The target is bacterial holo-[acyl-carrier-protein] synthase.

Target sequence: MVVKGIGIDLIEVERIRRAINRRPVGFRRRVFTPAEWEYCHGGGKVDYAALAARFAAKEAVFKALGCGWRQIPWREVEVQKGALGEPLVRLGPRAQALAREKGIEEILISLSHTREYAVAQVVAQGKE

Starting binder: MSSEEILLKSGFRVVEPEAQLIEEGKKIRKIIIGYLLNKKGKKKVVEVEVNPKDITSEELQELFKKKFEEVYNQ

Backbone model:
Amino acid sequence: MVVKGIGIDLIEVERIRRAINRRPVGFRRRVFTPAEWEYCHGGGKVDYAALAARFAAKEAVFKALGCGWRQIPWREVEVQKGALGEPLVRLGPRAQALAREKGIEEILISLSHTREYAVAQVVAQGKE
Amino acid sequence: MSSEEILLKSGFRVVEPEAQLIEEGKKIRKIIIGYLLNKKGKKKVVEVEVNPKDITSEELQELFKKKFEEVYNQ
């Protein structure tokens, strides 16, 4: 397996908080899947840092899939938890097709946040 | 050829991606972005020391691409 692309994104949590609150349809629902929203929305309190990390992950996936690629809807990239609690990425059909065109067989992610910032790294890998 | 094209053609591998913001007091001092095998097969960490307030996301992307190349060639 060799690296086919890398993406790194850094975002201010407050920017995501403002965007979610000002544009609940045009931003929040367009960007985050229901599962992502439910995971980051517990007991009526929104975890904006966790949402910002997921936004950074989506941006990092787009970067790893390469410059000049077609616009892919945000919800085509879903951040999930694996059986051991590890972050995973699920790609929708359009994103999957693009990854296959680039010879990408797996996408690895890592994300972290503080109160003020979130960061995500994506590594897209494939054979040869 | 861009730095990204050169790096990707080298056949380097990332062993484990790891994005971590490290705080010192109330300031973020480091961003650790994973581990790679360098050209000698040694596992190395890729990290940068920046204040997130002082760098854009696009600048960070370019800085890490350069860091990946530097660490790979160690």

All structures and binding effects described here are computed predictions, not measurements.

Round 1 changes the binder's Lys65 to Phe, in helix 2, where the lysine lies against the target's Ile6. Here the edit raises predicted binding sharply, and it is carried forward. Phe65 meets the same isoleucine, while binder Leu7 picks up the target's Val3 and Ile6. An aromatic ring probably suits this greasy patch better than a flexible, charged side chain.

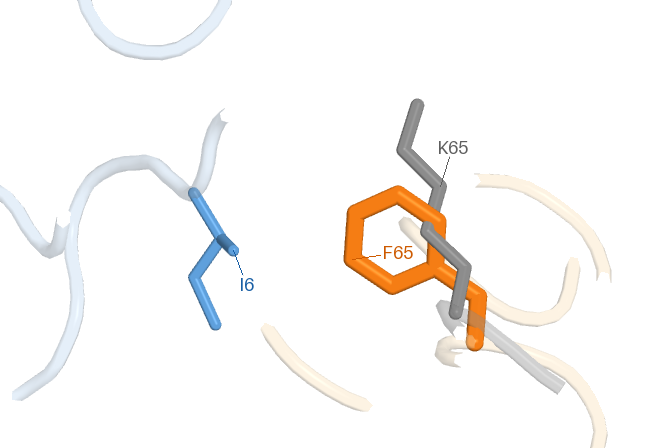
Lys65 to Phe beside target Ile6, with the old side chain gray, the new one orange and target residues blue. Throughout, dashed lines are the polar contacts of just the one model drawn; a bond that most other predictions lack is treated as absent in the text.

Round 2 tries Gln20 to Lys in binder strand 1, where the glutamine only grazes the target's Ser112 and Val119. Modelled affinity, relative to the best design so far, is about the same, so Gln20 stays. The lysine just brushes Ser112, suggesting that neither side chain contributes much.

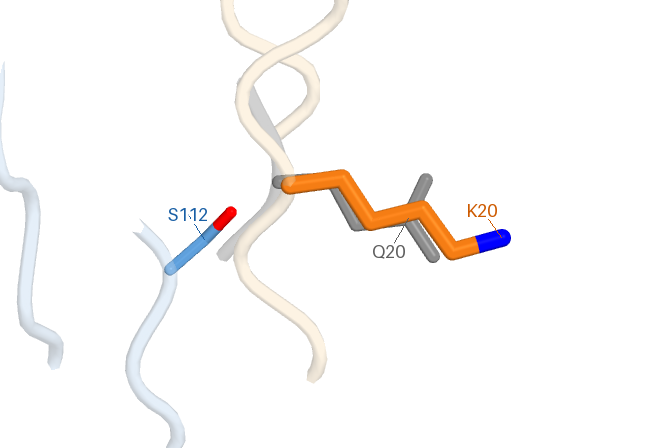
Gln20 to Lys near target Ser112.

Round 3 pairs Pro17 to Leu in strand 1 with Lys30 to Leu in strand 2. The proline touches the target's Leu108, and the lysine has no consistent partner. Checked in silico, the pair looks like an upgrade, and both are kept. Leu17 reaches the target's Leu108, Ile109, Gln121, Val122 and Val123, while Leu30 meets its Leu10 and Val119. Broader nonpolar coverage of the target's strands likely helps, though the credit can't be divided.

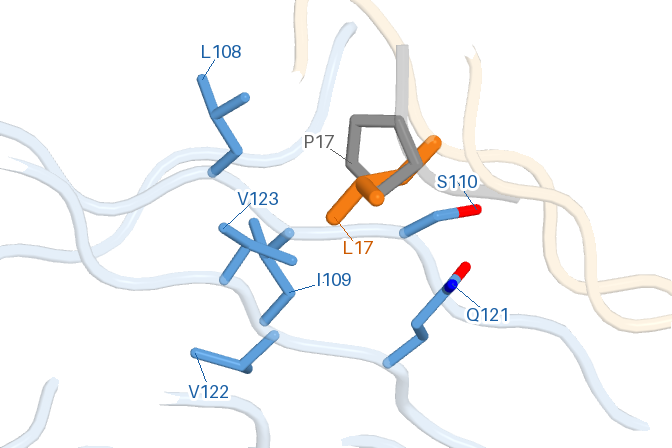
Pro17 to Leu among target Leu108, Ile109, Gln121, Val122 and Val123.

Round 4 combines Ala19 to Leu with Leu21 to Ala in strand 1. Ala19 sits on the target's Ser110, and Leu21 on its His113, Tyr117, Ala118 and Val119. Here the edits lower predicted binding and are dropped. Both positions keep their backbone hydrogen bonds and Leu19 reaches further, but Ala21 loses the target's Tyr117 through Val119. The added bulk may not make up for that gap.

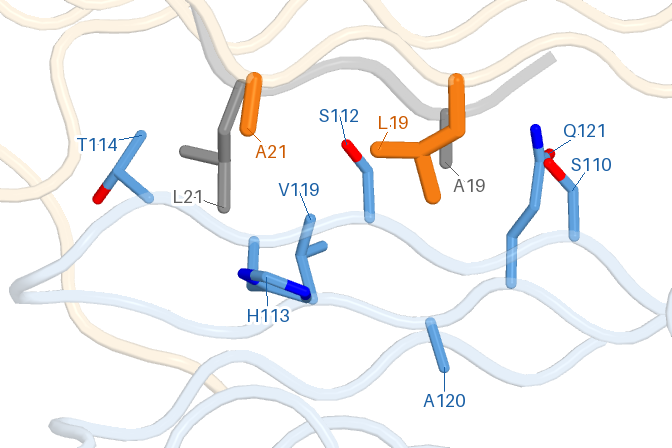
Ala19 to Leu and Leu21 to Ala, with target Ser110, Ser112, His113 and Val119.

Round 5 is Phe68 to Tyr in helix 2, where the ring contacts the target's Val3 and Ile6. Computed affinity decreases against the best design so far, so Phe68 stays. The tyrosine keeps Ile6 but loses Val3, perhaps because its hydroxyl is awkward to accommodate in nonpolar surroundings.

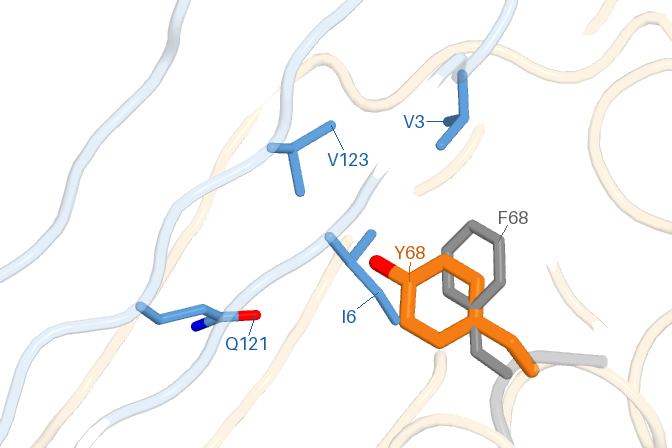
Phe68 to Tyr with target Val3, Ile6, Gln121 and Val123.

Round 6 changes Leu7 to Ile in helix 1, where the leucine rests on the target's Val3. In silico this looks like a wash, and Leu7 stays. The isoleucine makes no lasting target contact, so that touch on Val3 seems dispensable.

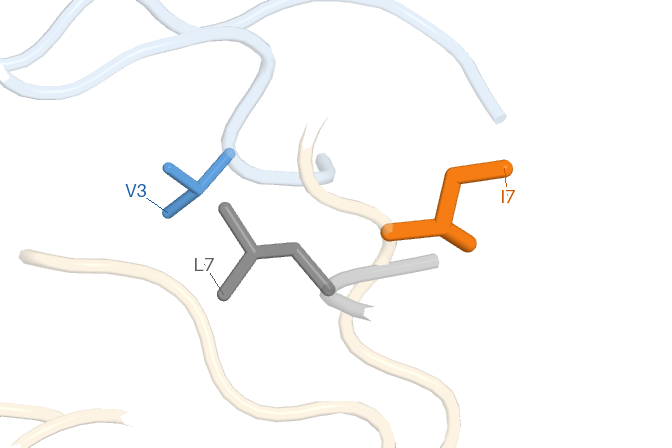
Leu7 to Ile near target Val3.

Round 7 tries Leu60 to Phe in helix 2, where the leucine lies against the target's Ile8 and Leu10. Here the edit lowers predicted binding sharply and is discarded. The ring contacts the target's Ile6 and Ile8 instead, binder Leu30 loses target Leu10, and binder Ser57 loses its hydrogen bond to target Asp9. The larger side chain probably unsettles its neighbours.

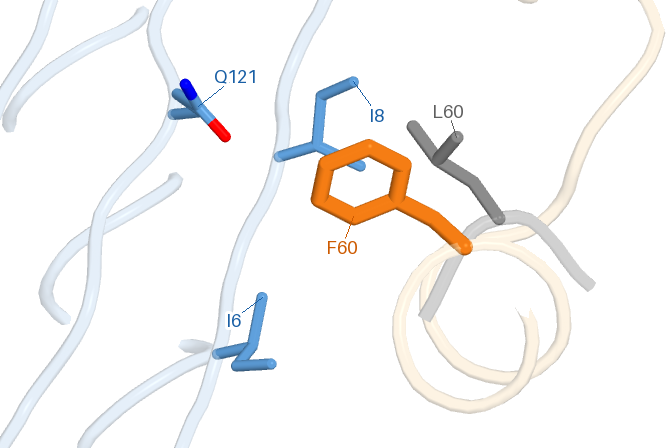
Leu60 to Phe by target Ile6, Ile8 and Gln121, with the old binder overlaid on the new pose.

Round 8 makes Val14 to Ser in strand 1 and Phe64 to Ile in helix 2. Val14 touches the target's Leu108 and Val123, with a backbone hydrogen bond to its Gln125, while Phe64 covers its Ile6 and Ile8. Expected affinity decreases, and neither edit is kept. Both replacements hardly reach the target, which points to lost hydrophobic packing at one or both sites.

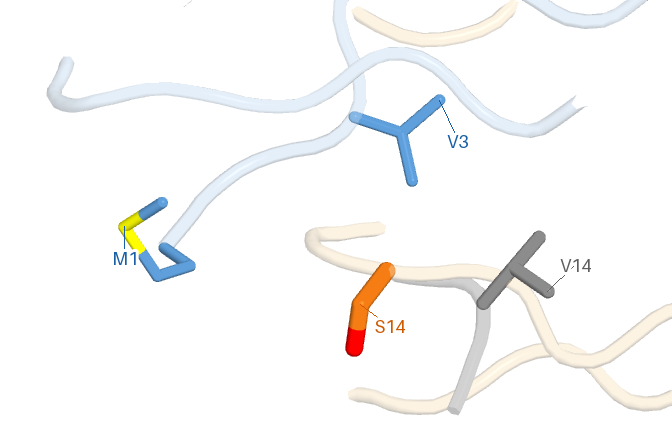
Val14 to Ser near target Met1 and Val3, with the old binder overlaid on the new pose.

Round 9 pairs Gly34 to Leu in strand 2 with Pro52 to Lys in a loop. The glycine skims the target's Gln121, and the proline rests on its Leu10 and Tyr117. The calculation makes this look like a downgrade, so both are dropped. Leu34 contacts the target's Gln121 and Val123 and Lys52 keeps the proline's partners, but binder Leu17 loses target Val122 and Val123. The two leucines may be competing for space.

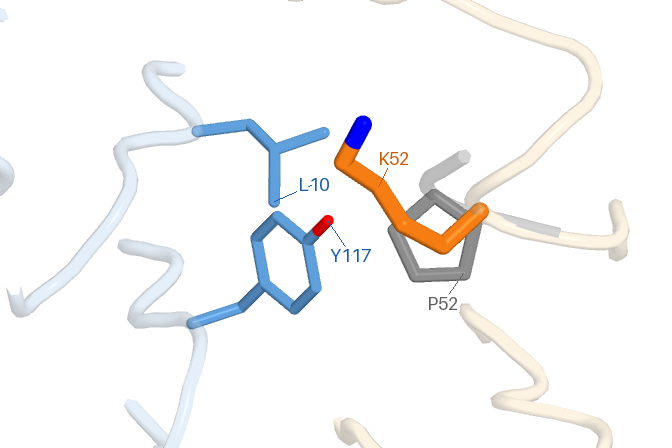
Pro52 to Lys with target Leu10 and Tyr117.

Round 10 edits both helices, with Leu7 to Tyr and Gln61 to Tyr. Leu7 touches the target's Val3, while Gln61 lies on its Gly7 and hydrogen-bonds to the backbone of its Ile6 and Ile8. Here predicted binding holds roughly steady, and neither is adopted. Tyr7 spans the target's Val3 through Ile6, while Tyr61 keeps the Ile6 hydrogen bond but not the Ile8 one. Extra packing may simply offset lost polar contacts.

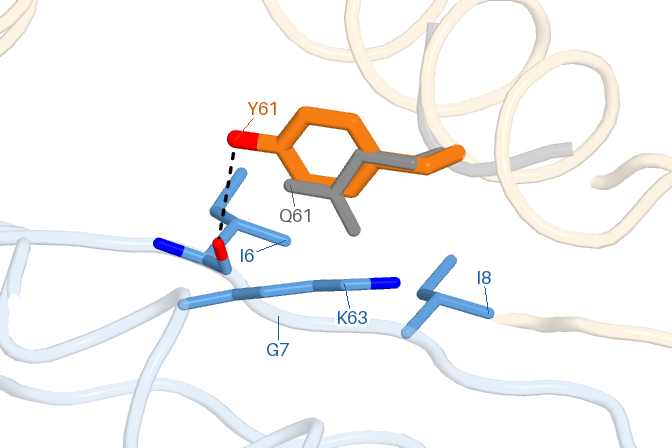
Gln61 to Tyr with target Ile6, Gly7, Ile8 and Lys63.

Round 11 combines Phe12 to Leu, at a loop position that brushes the target's N-terminus, with Ala19 to Met, over the target's Ser110. Modelled affinity falls below that of the best design so far, which stands. Leu12 makes a backbone hydrogen bond with target Val3. Met19 touches more surface but loses the backbone bond to Ser110, so its bulk may disturb the strand's seating.

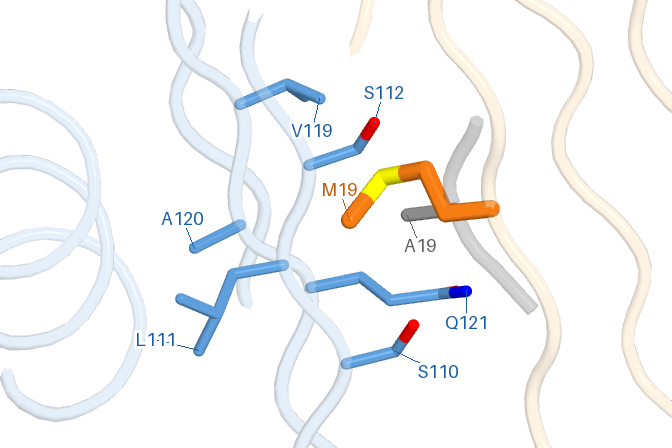
Ala19 to Met among target Ser110, Leu111, Val119, Ala120 and Gln121.

Round 12 makes Pro52 to Tyr and Ser57 to Trp. Pro52 contacts the target's Leu10 and Tyr117, and Ser57, in helix 2, hydrogen-bonds to the target's Asp9, Lys63 and Leu10 backbone. In silico this looks like a major downgrade, and both are discarded. Tyr52 loses Tyr117, and Trp57 merely leans on Lys63. Losing the serine's polar network is a plausible cause, though neither edit is tested alone.

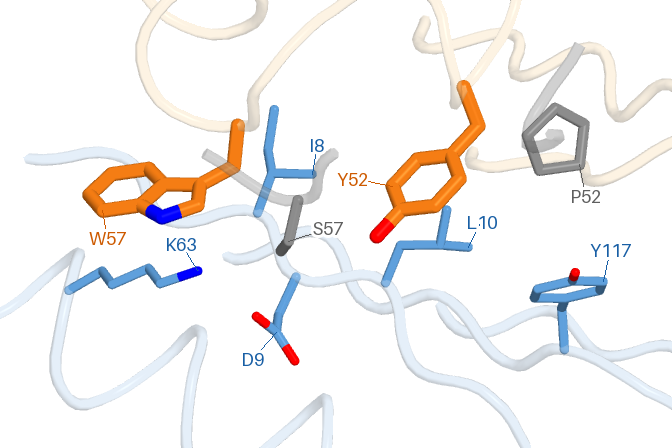
Ser57 to Trp and Pro52 to Tyr, with target Asp9, Leu10, Lys63 and Tyr117.

Round 13 tries Ala19 to Asn, where the alanine sits on the target's Ser110 and bonds to it through the backbone. Here the edit lowers predicted binding, so Ala19 stays. The asparagine actually adds hydrogen bonds to the target's Ser110 and Ser112, so its contacts don't explain the result. Stripping water from the amide might cost more than those bonds repay.

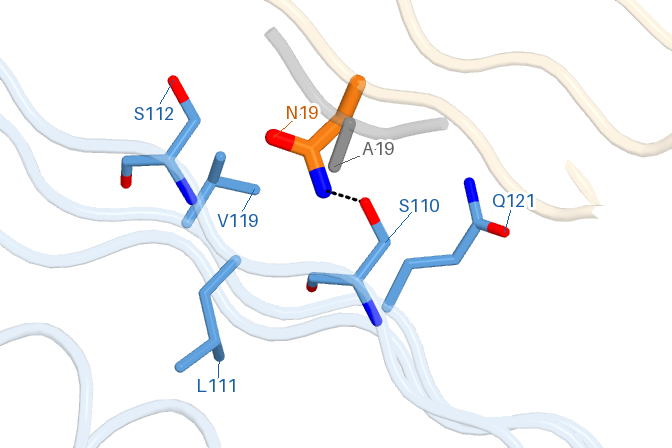
Ala19 to Asn with target Ser110, Ser112 and Val119.

Round 14 pairs Glu4 to Asp in helix 1 with Leu21 to Arg. Glu4 only grazes the target's Lys4, whereas Leu21 nestles against its His113 and Tyr117 through Val119. Computed affinity decreases steeply, and neither is kept. Asp4 has no stable contact. Arg21 forms a salt bridge with target Glu116 but sits near the positively charged target Arg115, and the whole binder shifts. The bridge probably can't replace the leucine's packing and backbone bond to target Ser112.

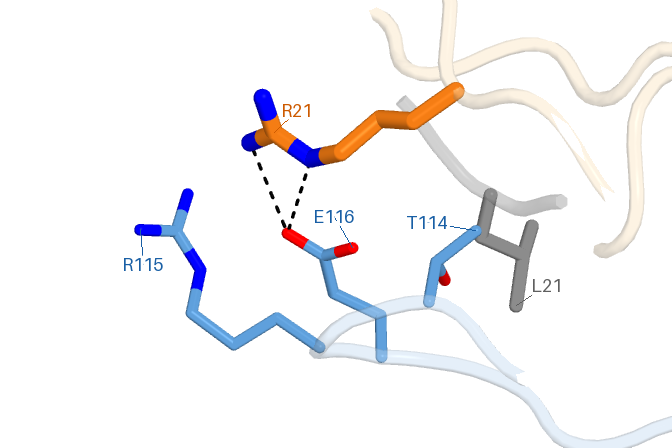
Leu21 to Arg by target Thr114, Arg115 and Glu116, with the old binder overlaid on the new pose.

Round 15 makes Leu8 to Met in helix 1 and Ile28 to Arg in strand 2. Leu8 has no regular partner at this stage, and Ile28 touches the target's Tyr117. Checked in silico, this looks like an upgrade, and both go forward. Met8 reaches the target's Gly5 and Ile6, and Arg28 forms a salt bridge with its Glu116. The new packing, the charge pairing or both could be responsible.

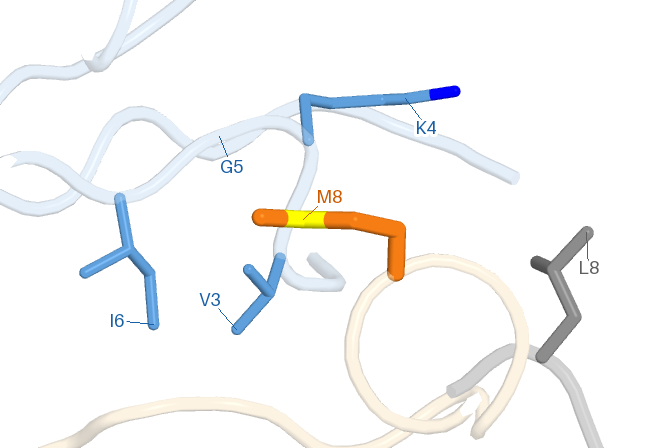
Leu8 to Met by target Val3 through Ile6, with the old binder overlaid on the new pose.

Round 16 combines Ala19 to Gly, over the target's Ser110, with Pro52 to Leu, against its Leu10 and Tyr117. Here the edits lower predicted binding and are dropped. Gly19 keeps the backbone bond but loses the packing on Ser110, and Leu52 loses Tyr117. Both edits also loosen the backbone, which may add to the cost.

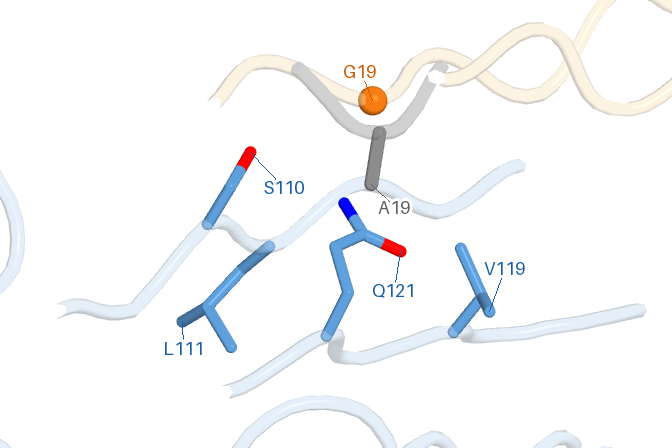
Ala19 to Gly with target Ser110, Leu111, Val119 and Gln121.

Round 17 tests Phe64 to Ile alone, with the ring now resting on the target's Ile8. Modelled affinity decreases against the best design so far, so Phe64 stays. Ile64 still touches Ile8, but binder Met8 loses the target's Gly5 and Ile6. The smaller, branched side chain likely supports this patch less well, consistent with round 8.

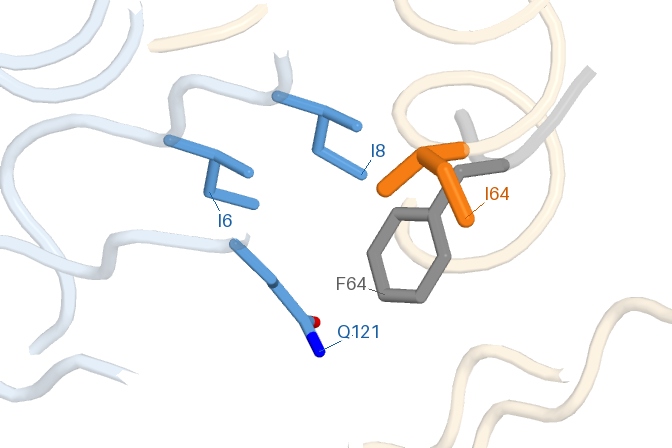
Phe64 to Ile with target Ile6, Ile8 and Gln121.

The overall best is the round 15 design, predicted to bind far better than the start. It carries Leu8 to Met, Pro17 to Leu, Ile28 to Arg, Lys30 to Leu and Lys65 to Phe.

Final binder: MSSEEILMKSGFRVVELEAQLIEEGKKRRLIIIGYLLNKKGKKKVVEVEVNPKDITSEELQELFFKKFEEVYNQ

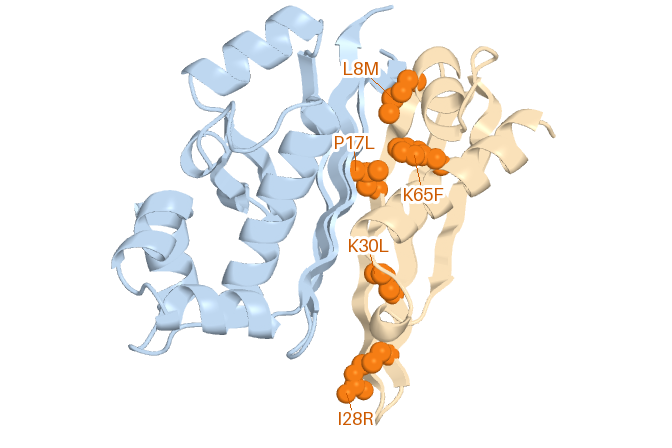
The final complex, with the target pale blue, the binder pale orange and side chains that differ from the start as orange spheres.

The predictions favor hydrophobic coverage of this target's strands. On the binder, that means Phe at 64, 65 and 68 and Leu at 60, around the target's Ile6 and Ile8, plus Leu21 against its Tyr117 through Val119. Binder Leu17 and Leu30 are favored as a pair, as are Met8 and Arg28, the latter meeting target Glu116.

They also favor keeping the binder's small Ala19 and, on evidence from paired edits only, its nonpolar Val14, rigid Pro52 and hydrogen-bonding Ser57. They disfavor an aromatic ring at binder position 60, an added hydroxyl at 68, larger side chains at 19, and trading a well-seated leucine for a salt bridge.